A tryptophan on a beta strand dominated this site on the thyrostimulin beta-5 subunit of Conus victoriae, and a helical minibinder of 75 residues gathered several side chains around it. All structures and binding effects here were computed rather than measured, and may be mistaken.

Target sequence: TLVDPRTTLQCHVRSYTFRATKPPIVNENGDPVTCQGDVRVSSCWGRCDSSEIGDYKMPFKISNHPVCTYTGRVSRTVRLSQCAGYPDPTVQVFDATGCACQFCNSETQLCEKLNG

Starting binder: NLRLEKMKKFIKEVLKEAKKRGGSEEFIEDAEGFDLDDIYDAEDLIYNLMQIFQLNPQYMSFKEFLKIYKKVFYN

Computed backbone of the complex, before any changes:
């Protein structure tokens, strides 16, 4: 039996394709020059439920919501395909090499309190 | 439950902007697996989106992410 996608949305490494663009410029002739292309990168995705840890003794006592975040990353340089006439048609992208549910740590993770 | 409603609106605005910038349909479909009436799901989805864009800001920078946040939560 195939697994329902909703039941497999646990924190994991997931690849997505996004369009990367570089800032538009104007060349010596006054012509606009653009640079863009699709890049497939690995990032972190998924849920971090309280039951995911499995050893909580009180299910209502989760002091911090754990978040699915990268445990490591690597960089690579990609040449974008739609950059005719653009001086440097490359971008640096990052791939997550691992993902885990971790409590937010401002020193090592990109944490933002979303206050209204 | 005003905060949850603003979180839903924020998620919808971010996904709309990501789609305009060439976000993959896989990404949009994966987002539909979250129950936006569950505050933990909404928070997880917001953080997933933030992590994607902070890891590779050329797709939608954290500044642009915060612009949408301010638009939804301050107005």
């Amino acid at each position: 039996t195939l697994v329902d996608p909703r039941t497999t949305l646990q924190c994991h490494v997931r690849s997505y394709t996004f369009r990367a663009t570089k800032p538009p410029i104007v060349n010596e002739n006054g012509d606009p020059v653009t640079c863009q292309g699709d890049v497939r990168v690995s990032s972190c995705w998924g849920r971090c439920d309280s039951s995911e840890i499995g050893d909580y003794k009180m299910p209502f006592k989760i002091s911090n919501h754990p978040v699915c975040t990268y445990t490591g990353r690597v960089s690579r340089t990609v040449r974008l395909s739609q950059c005719a006439g653009y001086p440097d048609p490359t971008v640096q992208v990052f791939d997550a090499t691992g993902c885990a549910c971790q409590f937010c740590n401002s020193e090592t993770q990109l944490c933002e309190k979303l206050n209204g | 439950n005003l905060r949850l409603e603003k979180m839903k609106k924020f998620i919808k605005e971010v996904l709309k902007e990501a789609k305009k910038r060439g976000g993959s349909e896989e990404f949009i479909e994966d987002a539909e697996g979250f129950d936006l009436d569950d505050i933990y799901d909404a928070e997880d989805l917001i953080y997933n989106l933030m992590q994607i864009f902070q890891l590779n800001p050329q797709y939608m920078s954290f500044k642009e992410f915060l612009k949408i946040y301010k638009k939804v939560f301050y107005n």

That tryptophan, target W45, met the binder's second and third helices. Target R14, R40 and R47 paired with binder acids, while the end of helix 3 reached target Y70 and F94.

The first design carried D41Y+N56A+Y59L. In helix 3, D41 had formed a salt bridge with target R47. In the following loop, N56 had touched target V41 and V93 and hydrogen-bonded to the F94 backbone, and Y59 had rested on target F18. Predicted affinity fell. The binder shifted, Y41 lay against target R47, and both A56 and L59 met target F18. Losing a charge pair and a hydrogen bond together may have been costly.

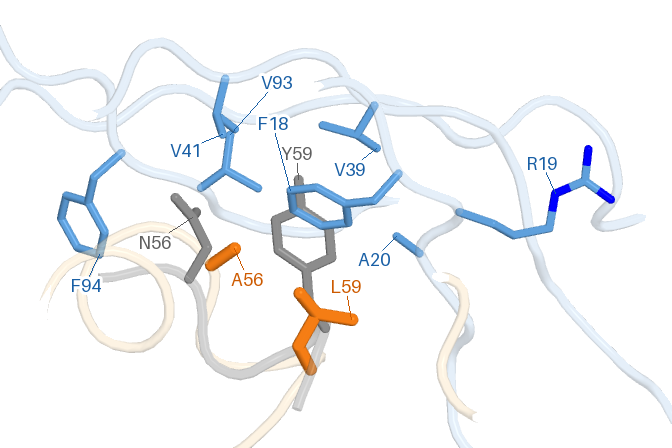
N56A+Y59L near target F18, V41 and F94, with old side chains gray, new ones orange and target residues blue. Only one of the repeated predictions is pictured each time, with dashes for its possible hydrogen bonds; the text follows the consensus of the predictions, so the two can differ.

The next design made two loop mutations, G23N+N56Q. G23 had only grazed target T17 and F18, while N56 had held the target F94 backbone. Predicted affinity stayed about level. N23 hydrogen-bonded to the target R19 backbone, and Q56 lay against target F18 and V93 without the old bond, so gain and loss perhaps cancelled.

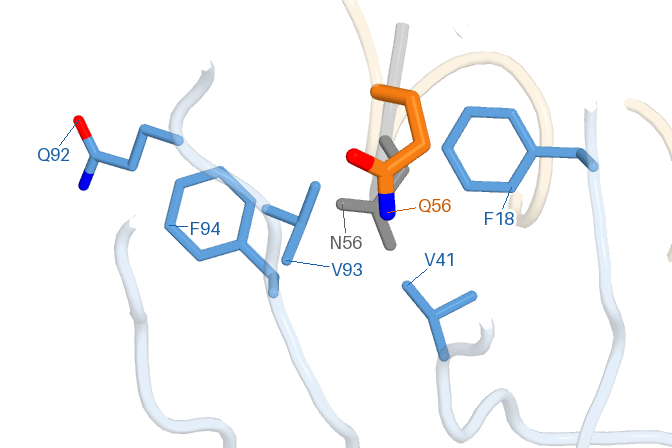
N56Q beside target F18, V93 and F94.

In S24L+N48V+Q58Y, loop residue S24 had touched target T17, and Q58 had skirted target R19, A20 and Q92. N48, in helix 3, had leaned on target W45 while bonding to the G46 backbone. Predicted affinity fell sharply. The binder could not be placed reliably, leaving no contacts to interpret, although valine's side chain cannot make asparagine's hydrogen bond.

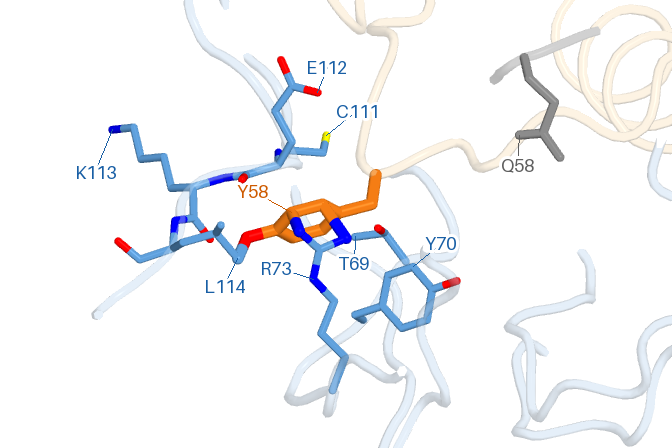
Q58Y, with the old binder laid onto the new pose, near target Y70, R73 and E112.

N48Q+Q54L+F62M lengthened that same asparagine and replaced Q54, which had touched target L110, and helix 4 residue F62, which had brushed target E112. The result was a fall in predicted affinity. Q48 bonded to target R14, Y16 and S43 instead of G46, L54 reached target Y70 and Q109, and M62 met target T108. The binder moved, and its E26 lost target R40. The longer amide may have pulled the interface out of register, though it was not tested alone.

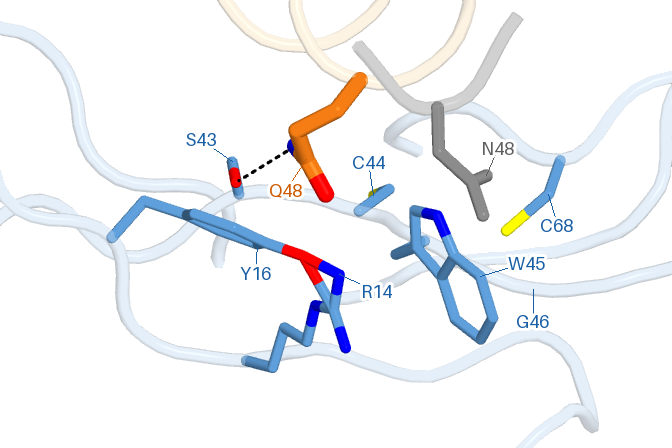
N48Q among target R14, Y16, S43 and W45.

G23M+D41E+F62M altered two marginal contacts, G23 and F62, along with the aspartate paired with target R47. Predicted affinity rose slightly, making this the best design so far. M23 settled on target F18, E41 kept the salt bridge while also lying along the arginine, and M62 had no lasting partner. Binder G22 gained a backbone bond to target R19. Extra contact with the charge preserved was a plausible reason.

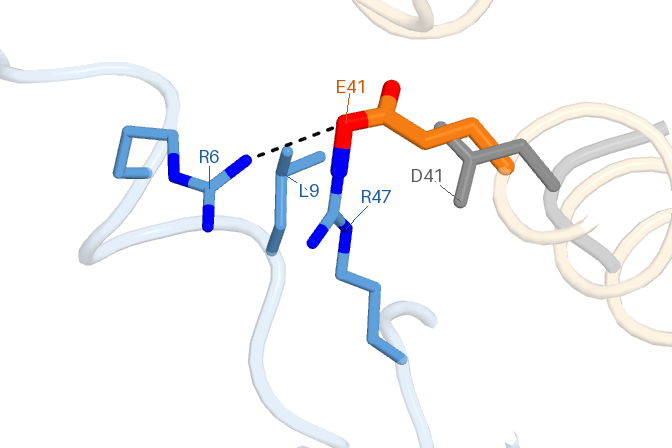
D41E with target R6, L9 and R47.

On that background came M7Y+L55I+N56Q. M7, in helix 1, had made no lasting contact, L55 had nestled among target S43, Y70, R73, F94 and A96, and N56 had bonded to target F94. There was a large fall in predicted affinity, and no dependable placement emerged. Since N56Q had been tolerated earlier, suspicion rested on the bulky tyrosine or on isoleucine, which branches closer to the backbone than leucine.

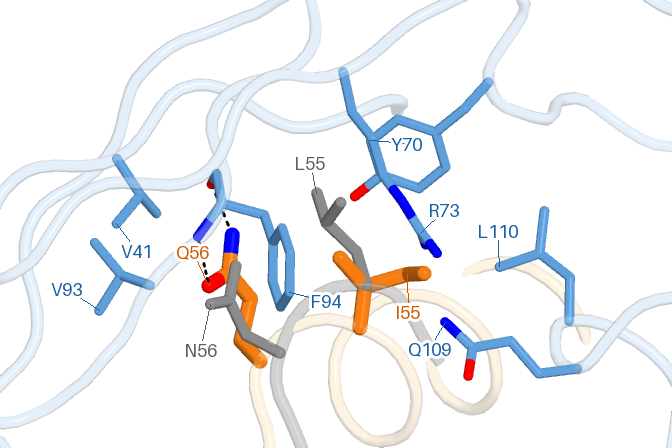
L55I+N56Q near target Y70, R73 and F94.

L15K+A31G+L66K spanned three helices. L15 had lacked a regular target partner, A31 had touched target W45, and L66 had touched target K113. Predicted affinity fell. K66 gained a salt bridge with target E112, but G31 scarcely reached the tryptophan, and binder E26 lost its salt bridges. Glycine may have loosened helix 2, and exchanging leucines for lysines may have disturbed the fold.

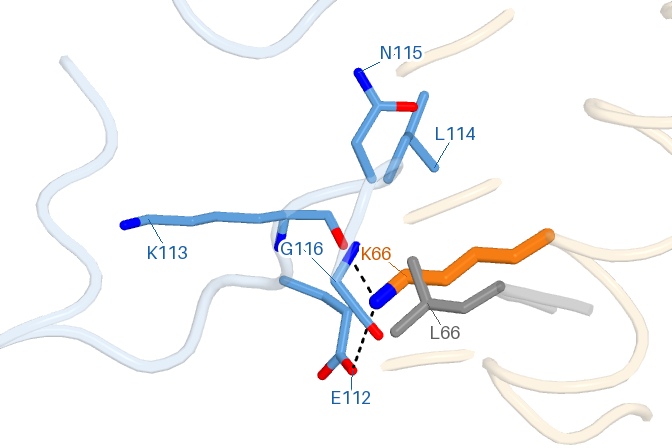
L66K alongside target E112, K113 and L114.

The next design was D30E+Y40H+Q51N. D30, in helix 2, had paired with target R14 and hydrogen-bonded to Y16. In helix 3, Y40 had touched target E52, and Q51 had contacted target C44, T69 and Y70. Predicted affinity fell steeply. E30 kept the salt bridge but lost target Y16, H40 bonded to target R47, and N51 bonded to target C68 and T69. The binder shifted, and its G22 and S24 lost their backbone bonds to the target strand, which probably outweighed the new bonds.

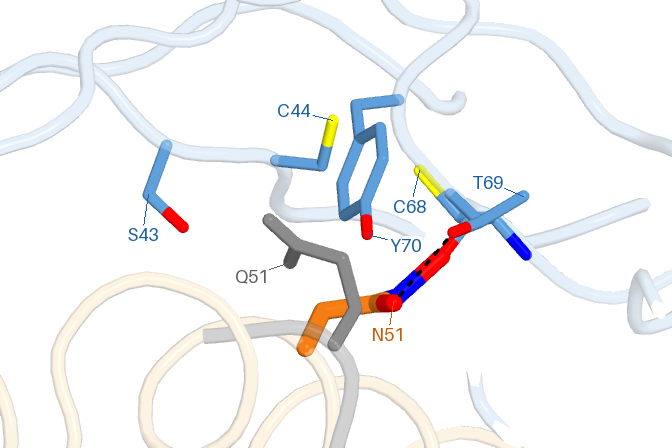
Q51N beside target C44, C68 and T69.

S24Y+L55V replaced the serine bonded to the target T17 backbone and the leucine seated by target Y70 and F94. Predicted affinity fell a long way. In a shifted pose, Y24 reached target D38 but gave up the bonds to T17, while V55 lost target S43 and A96. Excess bulk in the loop, too little reach from the helix, or both could have been responsible.

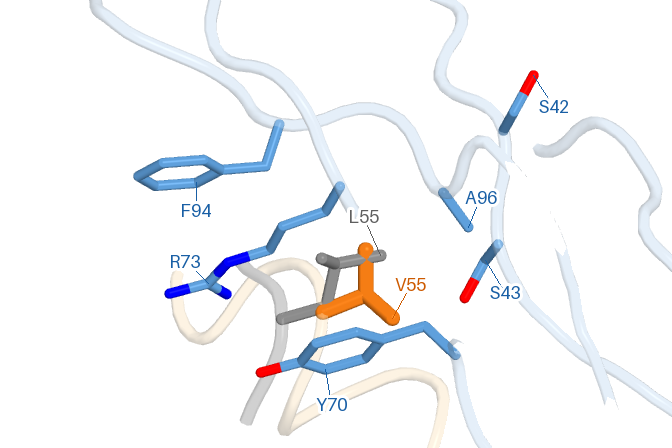
L55V among target S43, Y70, R73, F94 and A96.

S24Y+N48F+Y74N combined that loop mutation with replacement of the asparagine at target W45 and G46, and of Y74, which had no stable target contact. The fall in predicted affinity was large. No trustworthy pose was found, so crowding by aromatic rings where small polar residues had met the target backbone remained only a conjecture.

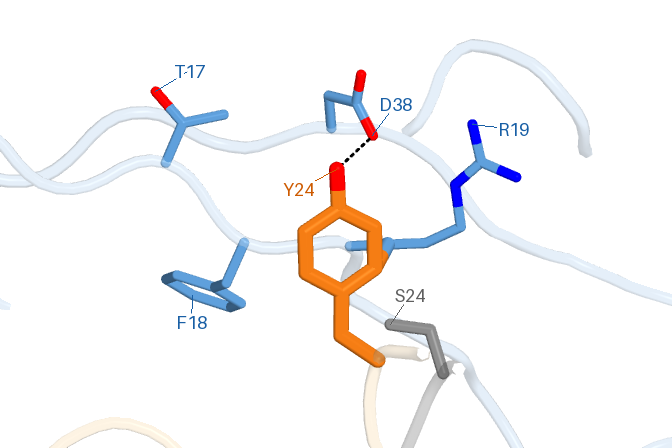
S24Y, with the old binder laid onto the new pose, near target T17, F18 and D38.

In G33E+M50K+Q51S, G33 of helix 2 had by now no consistent contact, M50 had rested on target L110, and Q51 had bonded to the target C44 backbone. A slight rise in predicted affinity made this the best design so far. E33 grazed target R47, K50 stayed on target L110, and S51 hydrogen-bonded to target T69. Binder L49 regained target W45. Glutamate may have steadied the helix better than glycine, but its effect was not isolated.

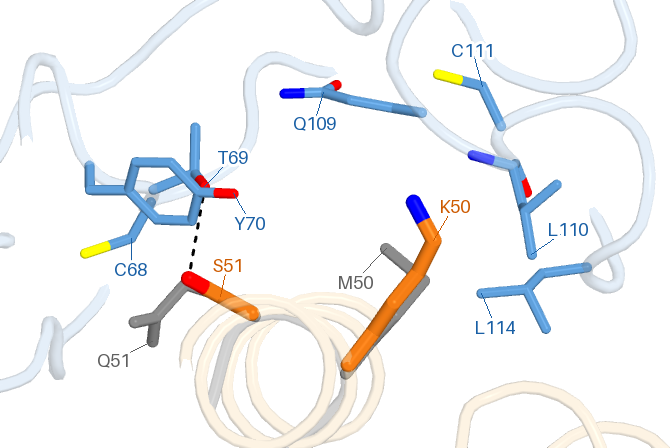
Q51S+M50K near target T69, Y70 and L110.

E43L+Y59V followed. E43, in helix 3, had hardly reached target H65, while Y59 had covered target F18 and V41. Predicted affinity rose, and both mutations were kept. L43 still only brushed target H65, and V59 retained target F18. These contacts did not explain the gain.

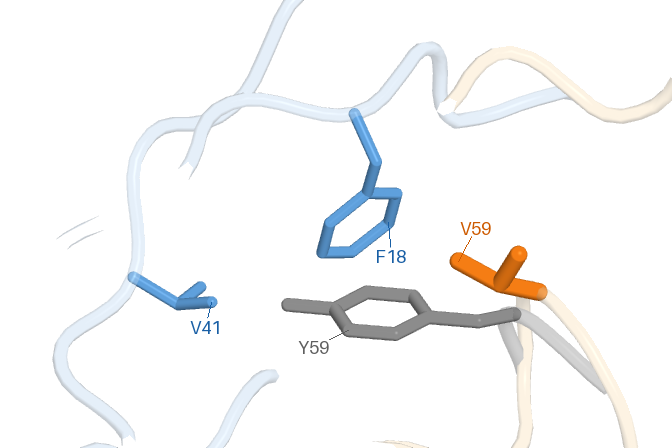
Y59V beside target F18 and V41.

L43K+D44Q+N56Q changed the new leucine, the asparagine at target F94, and D44, which had lain against target R47 and bonded to H65 and the C48 backbone. Predicted affinity was essentially unchanged, and the mutations were dropped. K43 reached target D55, Y56 and P59, and Q44 lost target H65. Both glutamines preserved the bonds to the target backbone, which may explain the tolerance.

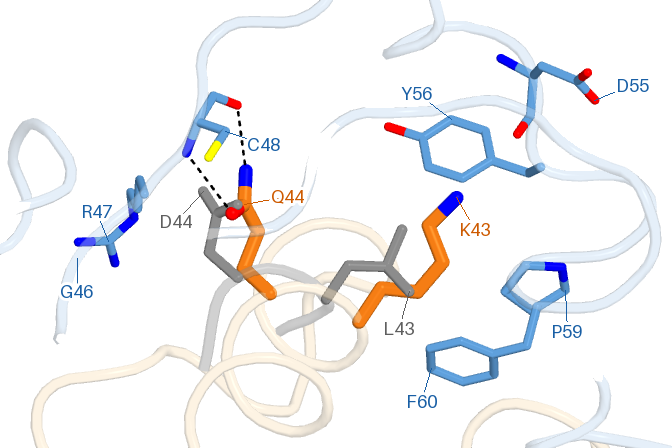
D44Q+L43K near target R47, C48, D55 and Y56.

I39E+I52V replaced two helix 3 isoleucines. I39 had no regular target partner, whereas I52 had touched target Y16 and W45. Predicted affinity rose, giving a new best design so far. E39 remained free of lasting contacts, and V52 kept only target W45. The contacts offered no clear reason, though an acid near the start of a helix can stabilize it.

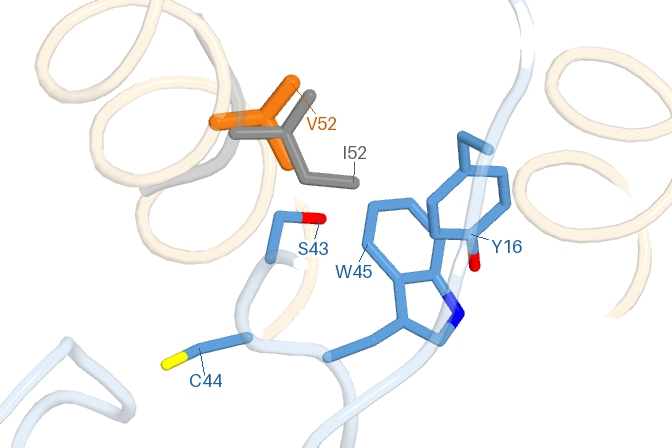
I52V beside target Y16 and W45.

In L43K+D44Q+S51Q, L43 had now rested on target H65, D44 had bonded to target H65 and C48, and S51 to target T69. Predicted affinity held roughly steady, so the design was not adopted. K43 made only glancing contacts, Q44 bonded to the target C48 and P66 backbones, and Q51 to target S43 and C44. One set of polar contacts apparently substituted for another.

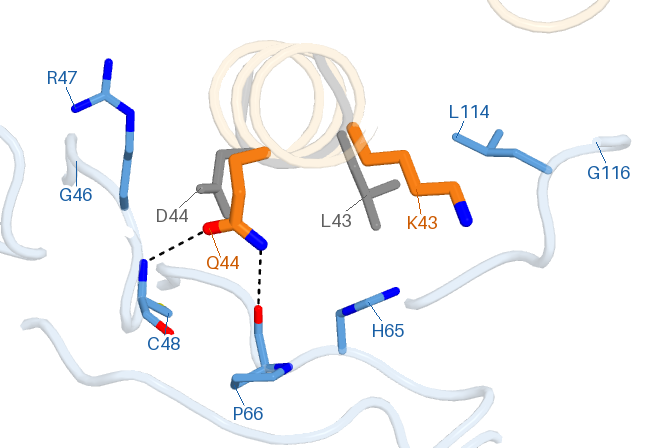
D44Q+L43K with target R47, C48, H65 and P66.

The best design overall carried G23M+G33E+I39E+D41E+E43L+M50K+Q51S+I52V+Y59V+F62M. Its predicted affinity stood far above that of the start, and its interface was modelled with confidence.

Final binder: NLRLEKMKKFIKEVLKEAKKRGMSEEFIEDAEEFDLDDEYEALDLIYNLKSVFQLNPQVMSMKEFLKIYKKVFYN

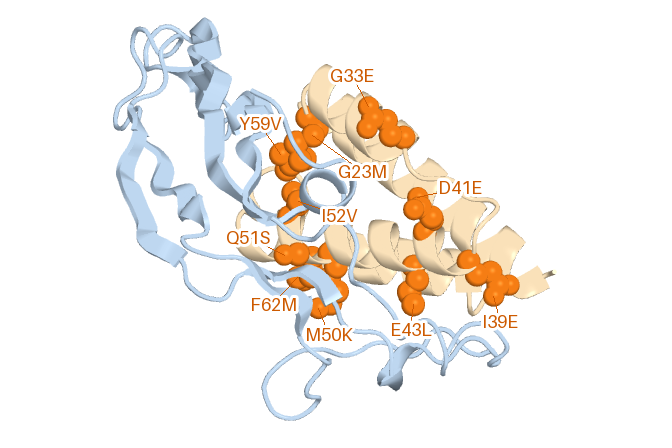
The whole final complex, with the target pale blue, the binder pale orange and side chains that differ from the start as orange spheres.

The predictions favored a binder that surrounded target W45 with nonpolar side chains, here F27, A31, F34, L45, L49 and V52, and placed acids at positions 26, 30 and 41 opposite target R40, R14 and R47, respectively. They also favored hydrogen bonds to the target backbone from binder G22, S24, D44, N48 and N56, and a leucine at 55 reaching target Y70 and F94. Binder positions 44, 51 and 56 accepted glutamine in some combinations, and valine sufficed at 59.

The mutations to avoid were bulky residues at binder position 24, replacements for N48, and beta-branched residues at 55. Predicted affinity fell in every design containing one, although each came with other mutations, so their individual costs remained inferences.